# Minibinder mutations against a bacterial PqqD family protein

Target, a bacterial PqqD family protein: MKDNILKCEYNMDNGYVEVYFKDGNMLKLKCEEVESRLRLTEHSQSKIWKLLDENPIEYVSMALSGEMQKYCDIEDDMVKSSHDMLLQQYLDLGYNEATAEALIREFYRYDS

Starting binder: SEEKIRKVQKNLTQLQNQYARLSQPEEGEGEEERRDRERQRDQAAELIAHSEVLLEPLLRAQQ

The predicted pose of the binder on its target:
Amino acid sequence: MKDNILKCEYNMDNGYVEVYFKDGNMLKLKCEEVESRLRLTEHSQSKIWKLLDENPIEYVSMALSGEMQKYCDIEDDMVKSSHDMLLQQYLDLGYNEATAEALIREFYRYDS
Amino acid sequence: SEEKIRKVQKNLTQLQNQYARLSQPEEGEGEEERRDRERQRDQAAELIAHSEVLLEPLLRAQQ
């Protein structure tokens, strides 16, 4: 499938991601429908929008294979794990919880 | 303090071990499994860099 793709683009006007194949065929998916079937957090929602913008071929591949929920779950687990570790590190360094949470928010702001 | 340094170093060692495990492809790994592993590996690398930043001023304060 990926080897036969000419281009893949998100169309903001109608909300479809459109796949154009080298043989002239086309496939399109309505992103609202794909995403309505997912259990999302603010973080995983942001990650799928970033994926759609930066790598729409991978967005389509995961949507068609049914792996998008796993992708979102892994993203959410990764953020929780890193948050918990950062919090413990700041507490070990003597910061109170409120200050530690503010420092963690800055960490994620620079990464997003 | 030495206690803070030891705690950060212990955490850094654990992250380095995790990064090493995630850097090795699994037998029979498909494209999706590889993508997921590499994302987790890259997160570990970010946390390693962060822990090194936290460690630096502690080591300087001991000089």

Every structure and binding outcome here comes from a computed prediction, not a measurement.

## 1. V8L, N11T, L54A

Together, V8L, N11T and L54A are predicted to be deleterious. In the starting binder, Val8 grazes the target's Gln89 and Leu93, Asn11 rests on its Met85, and Leu54 lies against its Gln89 and Leu93. The mutant has no reliable pose, and no single mutation can be blamed. The starting binder remains the parent, the best design so far.

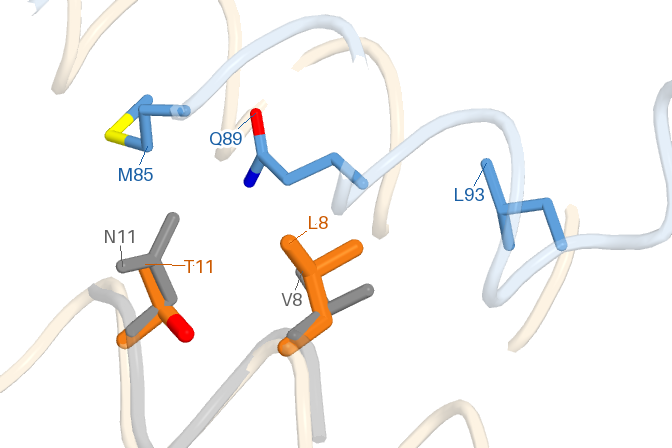
N11T and V8L are overlaid on the parent's pose, with old side chains in gray, new ones in orange, and target Met85, Gln89 and Leu93 in blue. The close-ups each come from a single predicted structure, whose polar contacts are dashed; the text goes by what most predictions agree on, which may be fewer bonds.

## 2. L54Y

L54Y alone is also predicted to be deleterious, so the parent stays. A larger aromatic side chain replaces the helix 2 leucine that touches target Gln89 and Leu93. The mutant's placement is too uncertain for contacts to explain the loss.

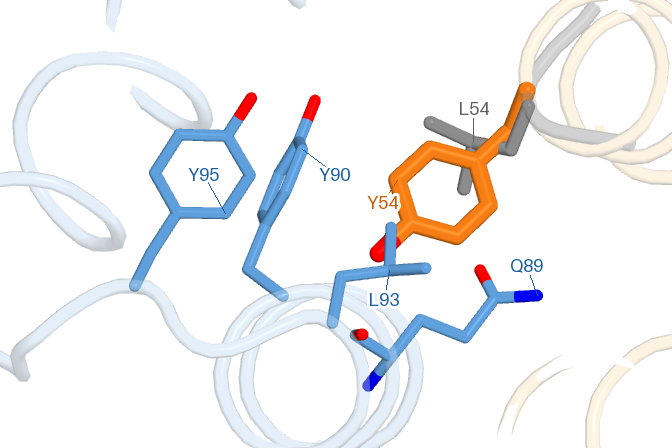
L54Y is overlaid on the parent's pose near target Gln89, Tyr90, Leu93 and Tyr95.

## 3. A49R

A49R is predicted to be beneficial and is carried forward. Ala49, on binder helix 2, has no steady partner, whereas arginine reaches target Asp111 and forms a salt bridge. This charge pair probably accounts for the gain, though other contacts also change. On binder helix 1, Lys7 trades its salt bridge with target Asp92 for a hydrogen bond to that residue's backbone, and Lys4 loses its bond to the backbone of target Leu93.

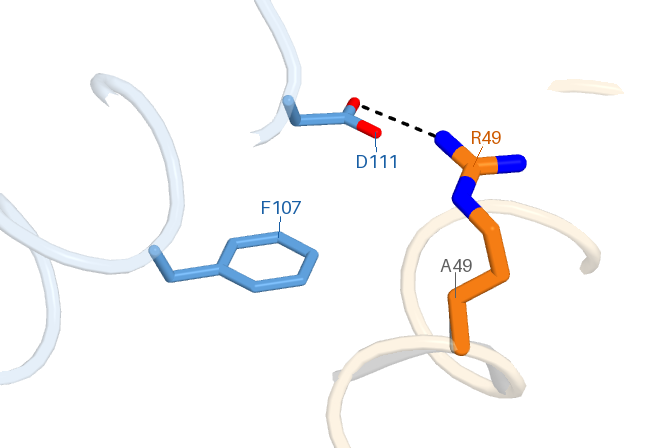
A49R appears with target Phe107 and Asp111, the old binder overlaid on the new pose.

## 4. H50Y

The prediction for H50Y is strongly deleterious. The parent's His50, on helix 2, nestles among target Leu86, Tyr90 and Phe107 and hydrogen bonds to that tyrosine. The mutant has no dependable pose. Its longer side chain may be unable to match both the fit and the bonding geometry of histidine.

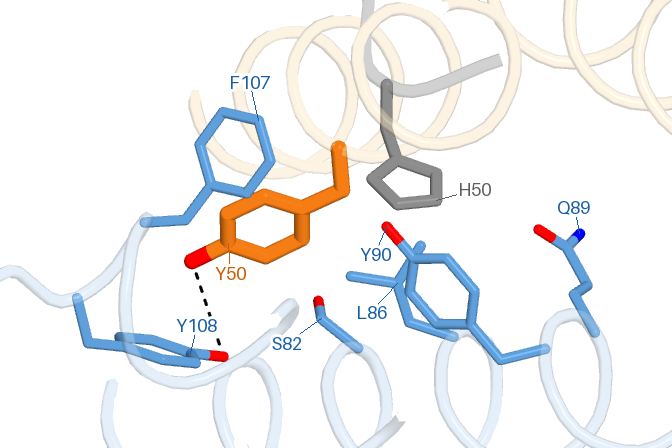
H50Y is shown among target Leu86, Tyr90 and Phe107.

## 5. L47K

L47K is predicted to be strongly deleterious. Binder Leu47, on helix 2, lies against target Met85 and Leu86. The mutant cannot be placed reliably, but a likely cost is bringing a charged group out of water onto this hydrophobic patch.

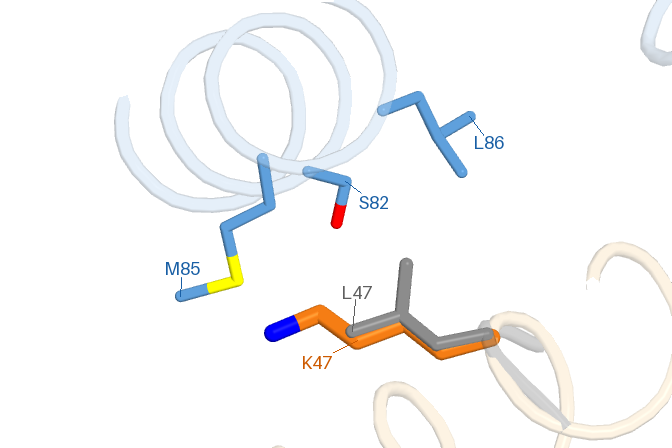
L47K is overlaid on the parent's pose beside target Ser82, Met85 and Leu86.

## 6. S51N

S51N, predicted to be beneficial, joins A49R in the parent. Ser51 on binder helix 2 hydrogen bonds to target Gln89 in the starting design but only brushes it once A49R is present. Asparagine restores the bond, plausibly because its amide reaches farther than a serine hydroxyl. Binder Lys4 and Arg39 also gain packing against target Tyr95 and Glu75, respectively.

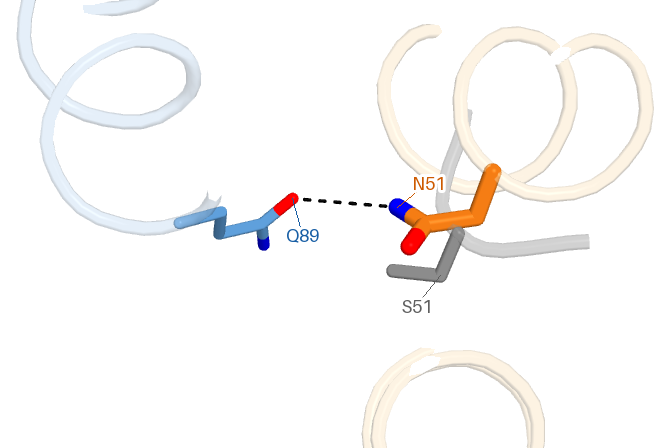
S51N is shown with target Gln89.

## 7. A20E, V53K, L54Y

The combination of A20E, V53K and L54Y is predicted to be strongly deleterious. In the parent, Ala20 on helix 1 has no steady contact, Val53 skims target Phe107, and Leu54 now leans on target Tyr90. Lysine may suit the aromatic surface near position 53 poorly, but the design has no trustworthy pose and does not separate the mutations.

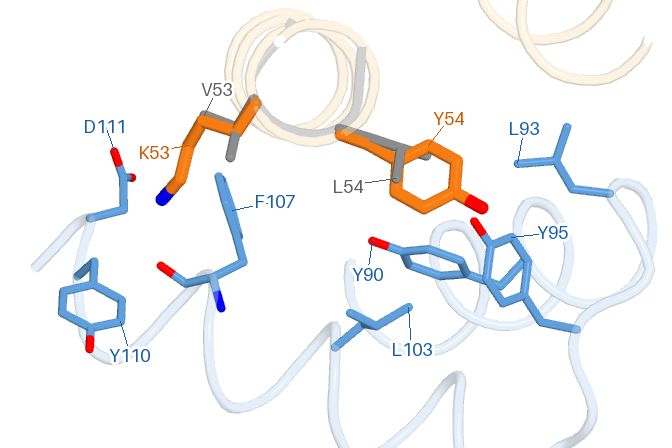
L54Y and V53K are overlaid on the parent's pose near target Tyr90, Tyr95, Phe107 and Tyr110.

## 8. E46F, N51D, L54Y

E46F, N51D and L54Y together are predicted to be strongly beneficial, and all three enter the parent. On binder helix 2, Glu46 hydrogen bonds to target Ser82 and lies against target Phe107 and Tyr108. Phenylalanine gives up the bond but packs against all three and target Leu86, so a nonpolar ring probably suits this largely hydrophobic site better than a carboxylate.

Binder Asp51 keeps the hydrogen bond to target Gln89. Binder Tyr54 retains contact with target Tyr90 and adds packing and a hydrogen bond with target Tyr95. Nearby, binder Val53 settles against target Phe107 and Tyr110.

No mutation can take sole credit. L54Y is predicted to be deleterious alone in design 2, so either its effect depends on its neighbors or the other changes outweigh its cost.

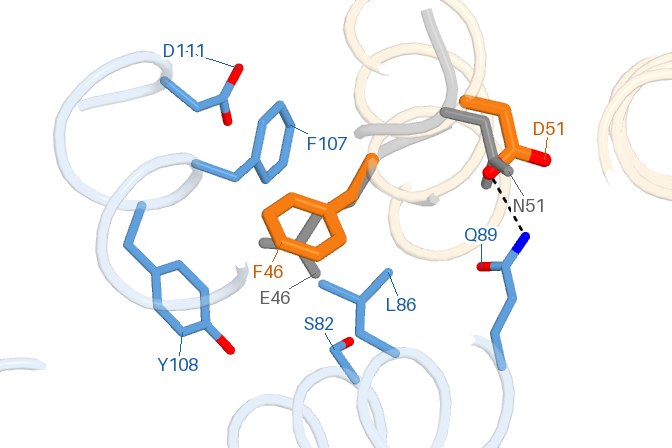
E46F and N51D are shown with target Ser82, Leu86, Gln89, Phe107 and Tyr108.

## 9. Q43R

A strongly deleterious effect is predicted for Q43R. Gln43, on binder helix 2, touches target Met78 and hydrogen bonds to target Ser81 and Ser82. Arginine holds no steady contact, the pose shifts, and binder Arg49 loses its salt bridge to target Asp111. The site seems to fit a neutral amide better than a longer, charged group.

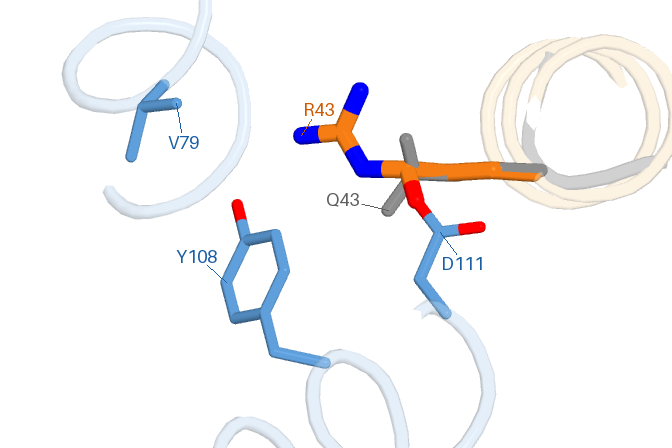
Q43R appears with target Val79, Tyr108 and Asp111, the old binder overlaid on the new pose.

## 10. R34H, F46L, L47F

The design with R34H, F46L and L47F is predicted to be strongly deleterious. The parent's Arg34 has no steady partner, while its Phe46 and Leu47 both meet target Leu86. Swapping the ring and the branched chain preserves hydrophobicity, which suggests that shape matters here, although there is no reliable pose to confirm this.

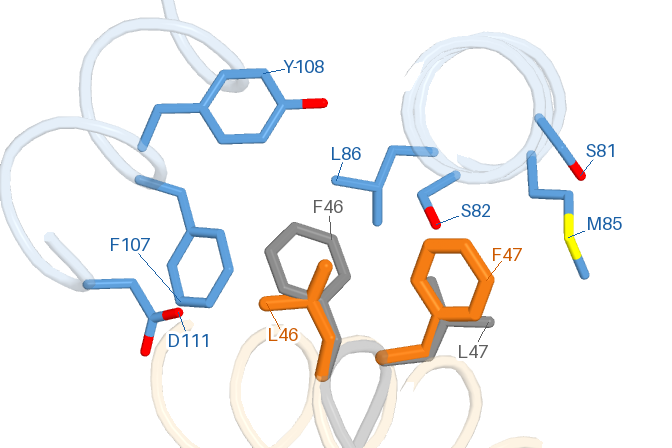
F46L and L47F are overlaid on the parent's pose near target Met85, Leu86, Phe107 and Tyr108.

## 11. R39L

R39L is predicted to be strongly deleterious. Binder Arg39, on helix 2, runs along target Ile74, Glu75 and Met78 and forms a salt bridge with the glutamate. The mutant's pose is uncertain, but leucine lacks both the reach and the charge, which probably explains the loss.

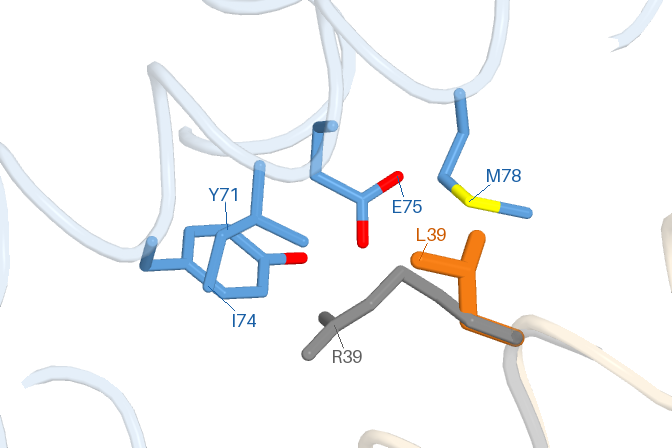
R39L is overlaid on the parent's pose beside target Ile74, Glu75 and Met78.

## 12. L47V

L47V is predicted to be neutral and is not kept. Like leucine, valine contacts target Met85 and Leu86, so the patch appears to tolerate a smaller aliphatic group. Changes elsewhere may offset each other: binder Tyr54 gains target Leu103 and Glu106, for example, while binder Phe46 loses target Tyr108.

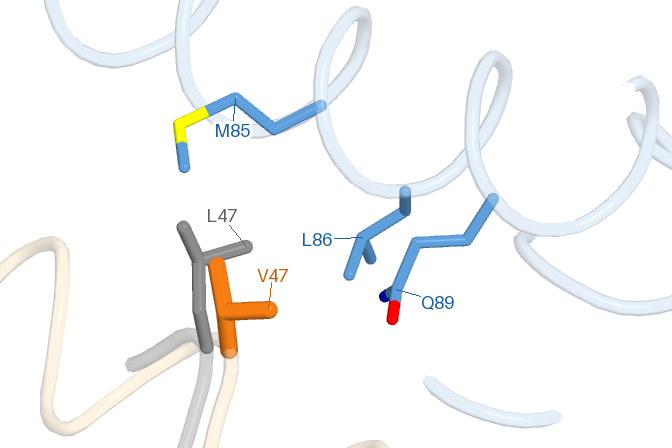
L47V is shown with target Met85, Leu86 and Gln89.

## 13. Q43I, R49V, H50F

Combining Q43I, R49V and H50F is predicted to be strongly deleterious. The parent's side chains hydrogen bond to target Ser81, Ser82 and Tyr90 and pair with target Asp111. The nonpolar replacements can form none of these links, a plausible cause of the loss. No dependable pose emerges, and each mutation's share is unknown.

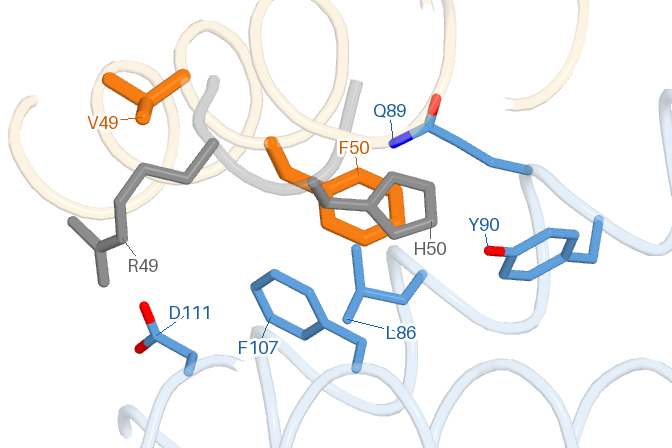
H50F and R49V are shown with target Leu86, Tyr90, Phe107 and Asp111.

## 14. F46H

For F46H, the prediction is strongly deleterious. Binder Phe46 sits among target Ser82, Leu86, Phe107 and Tyr108, whereas the mutant cannot be placed with confidence. Histidine is also aromatic, but it may be too small and polar for this site.

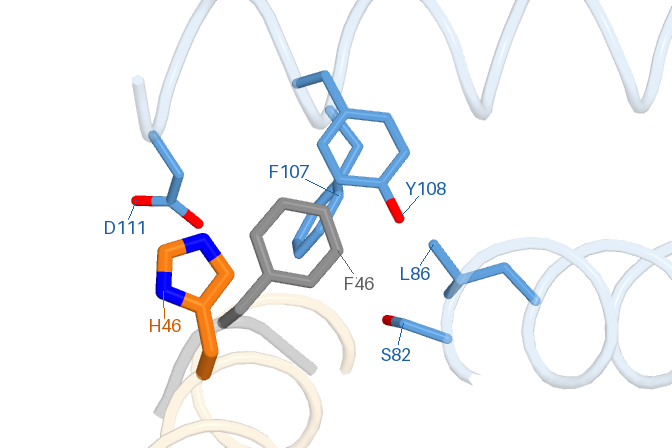
F46H is shown among target Ser82, Leu86, Phe107 and Tyr108.

## 15. D51T

D51T is predicted to be deleterious. Binder Asp51 hydrogen bonds to target Gln89, while threonine makes no lasting contact. As with serine, its hydroxyl may sit too close to the backbone to hold this bond as consistently as asparagine or aspartate does.

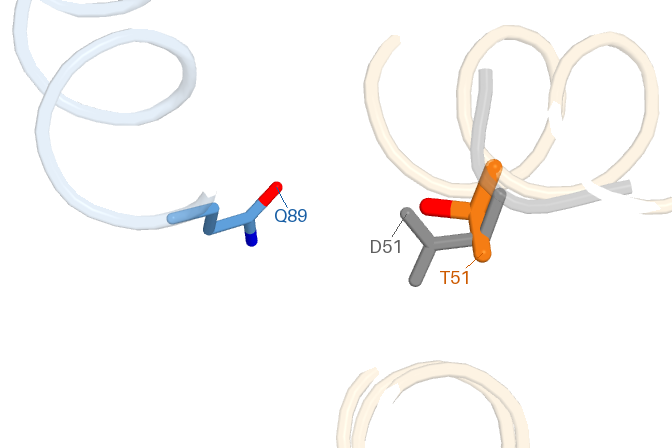
D51T is shown with target Gln89.

## 16. G30S

The predicted effect of G30S is neutral, and the parent keeps glycine. The position lies in the loop between the binder's helices, where neither residue steadily touches the target.

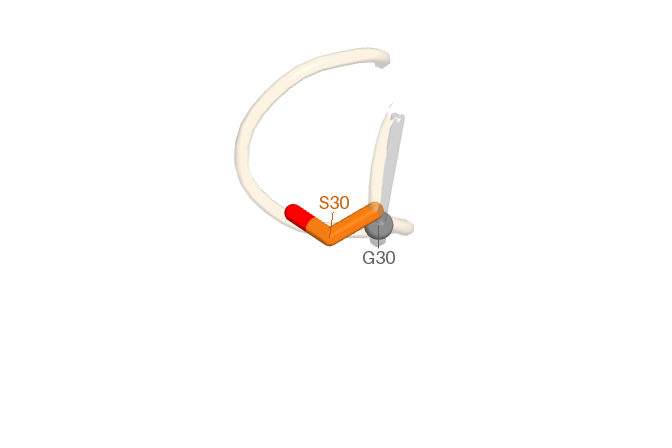
G30S is shown with no target residue close enough to draw.

## 17. R34T, R35Q, L47K

As a set, R34T, R35Q and L47K are predicted to be strongly deleterious. On binder helix 2, Arg34 has no steady contact, but Arg35 lies against target Glu58, Met62 and Tyr71 and forms a salt bridge with the glutamate. The mutant has no reliable pose. Lysine facing target Met85 and Leu86 could suffice to explain the loss, given design 5, so the cost of R35Q remains unknown.

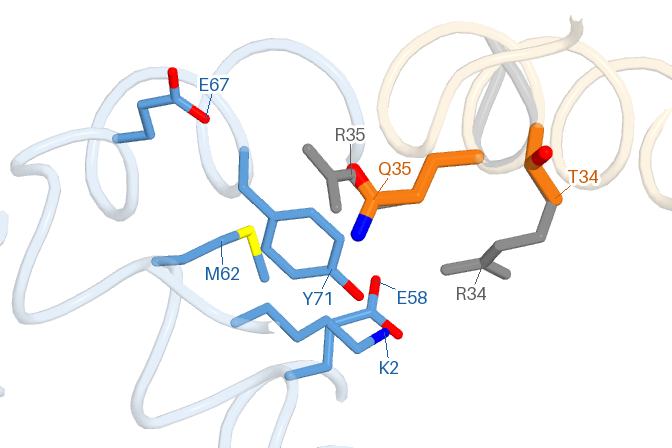
R35Q and R34T are overlaid on the parent's pose near target Glu58, Met62 and Tyr71.

## 18. K4M, E32D, H50R

K4M, E32D and H50R are jointly predicted to be strongly deleterious. In the parent, Lys4 touches target Leu93 and Tyr95, and Glu32 pairs with target Lys70. Neither replacement holds a contact. The binder adopts a different pose, in which its Arg50 forms salt bridges with target Asp53 and Glu54 in place of histidine's contacts around target Tyr90. The new charge pairs apparently do not make up for what is lost.

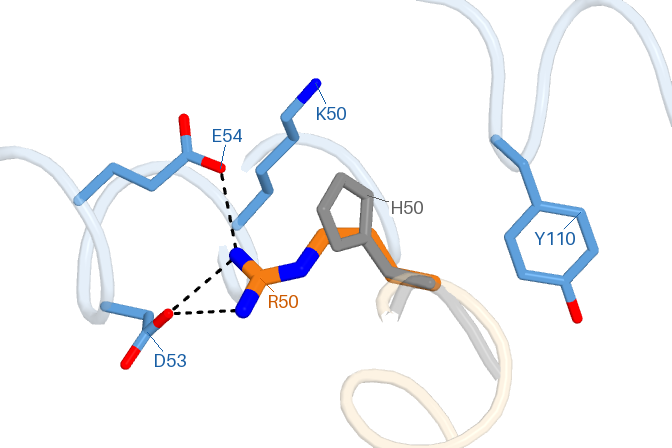
H50R appears with target Asp53, Glu54 and Tyr110, the old binder overlaid on the new pose.

## 19. E31W

E31W is predicted to be neutral and is not carried forward. Glu31, on binder helix 2, only grazes target Lys2. Tryptophan rests against target Glu58, but binder Arg35 loses its salt bridge to that residue, so the gain and loss may cancel.

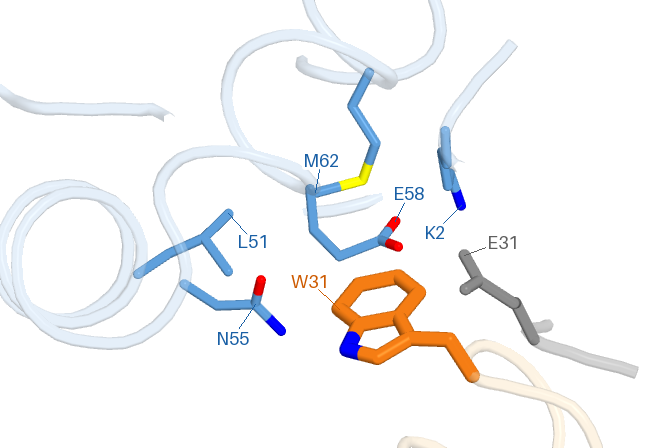
E31W is shown with target Lys2, Glu58 and Met62.

## The best design and what the target favors

Design 8 is the best overall and is predicted to bind far better than the starting binder. It carries E46F, A49R, S51D (by way of asparagine) and L54Y.

Final sequence: SEEKIRKVQKNLTQLQNQYARLSQPEEGEGEEERRDRERQRDQAAFLIRHDEVYLEPLLRAQQ

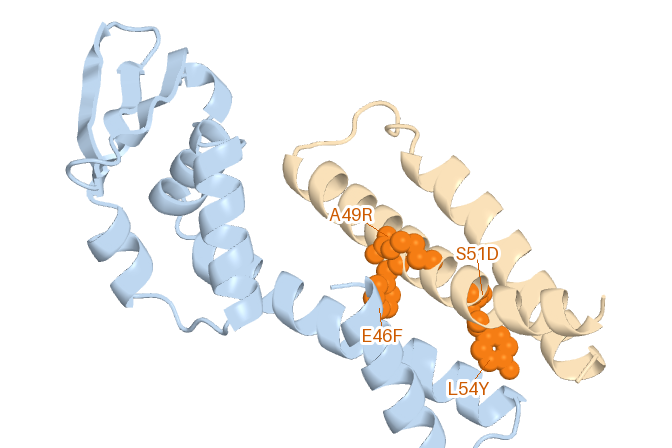
The final complex shows the target in pale blue, the binder in pale orange, and side chains that differ from the start as orange spheres.

The predictions favor an interface carried by binder helix 2, with helix 1 adding contacts around target Leu93. At its hydrophobic center, they favor phenylalanine at binder position 46, against target Leu86, Phe107 and Tyr108, and leucine or valine at 47, against target Met85 and Leu86.

Around that center, they favor polar side chains matched to their partners. The binder's Arg39 and Arg49 pair with target Glu75 and Asp111, respectively. Its Gln43 bonds to target Ser81 and Ser82, its His50 to target Tyr90, and its Asp51 or Asn51 to target Gln89. Binder Tyr54 reaches target Tyr95 but is supported only alongside Phe46 and Asp51.

The predictions argue against giving the binder lysine at 47, histidine at 46, leucine at 39 or threonine at 51. They also disfavor arginine at 43 and tyrosine at 50, where a larger polar side chain seems no substitute for one that fits.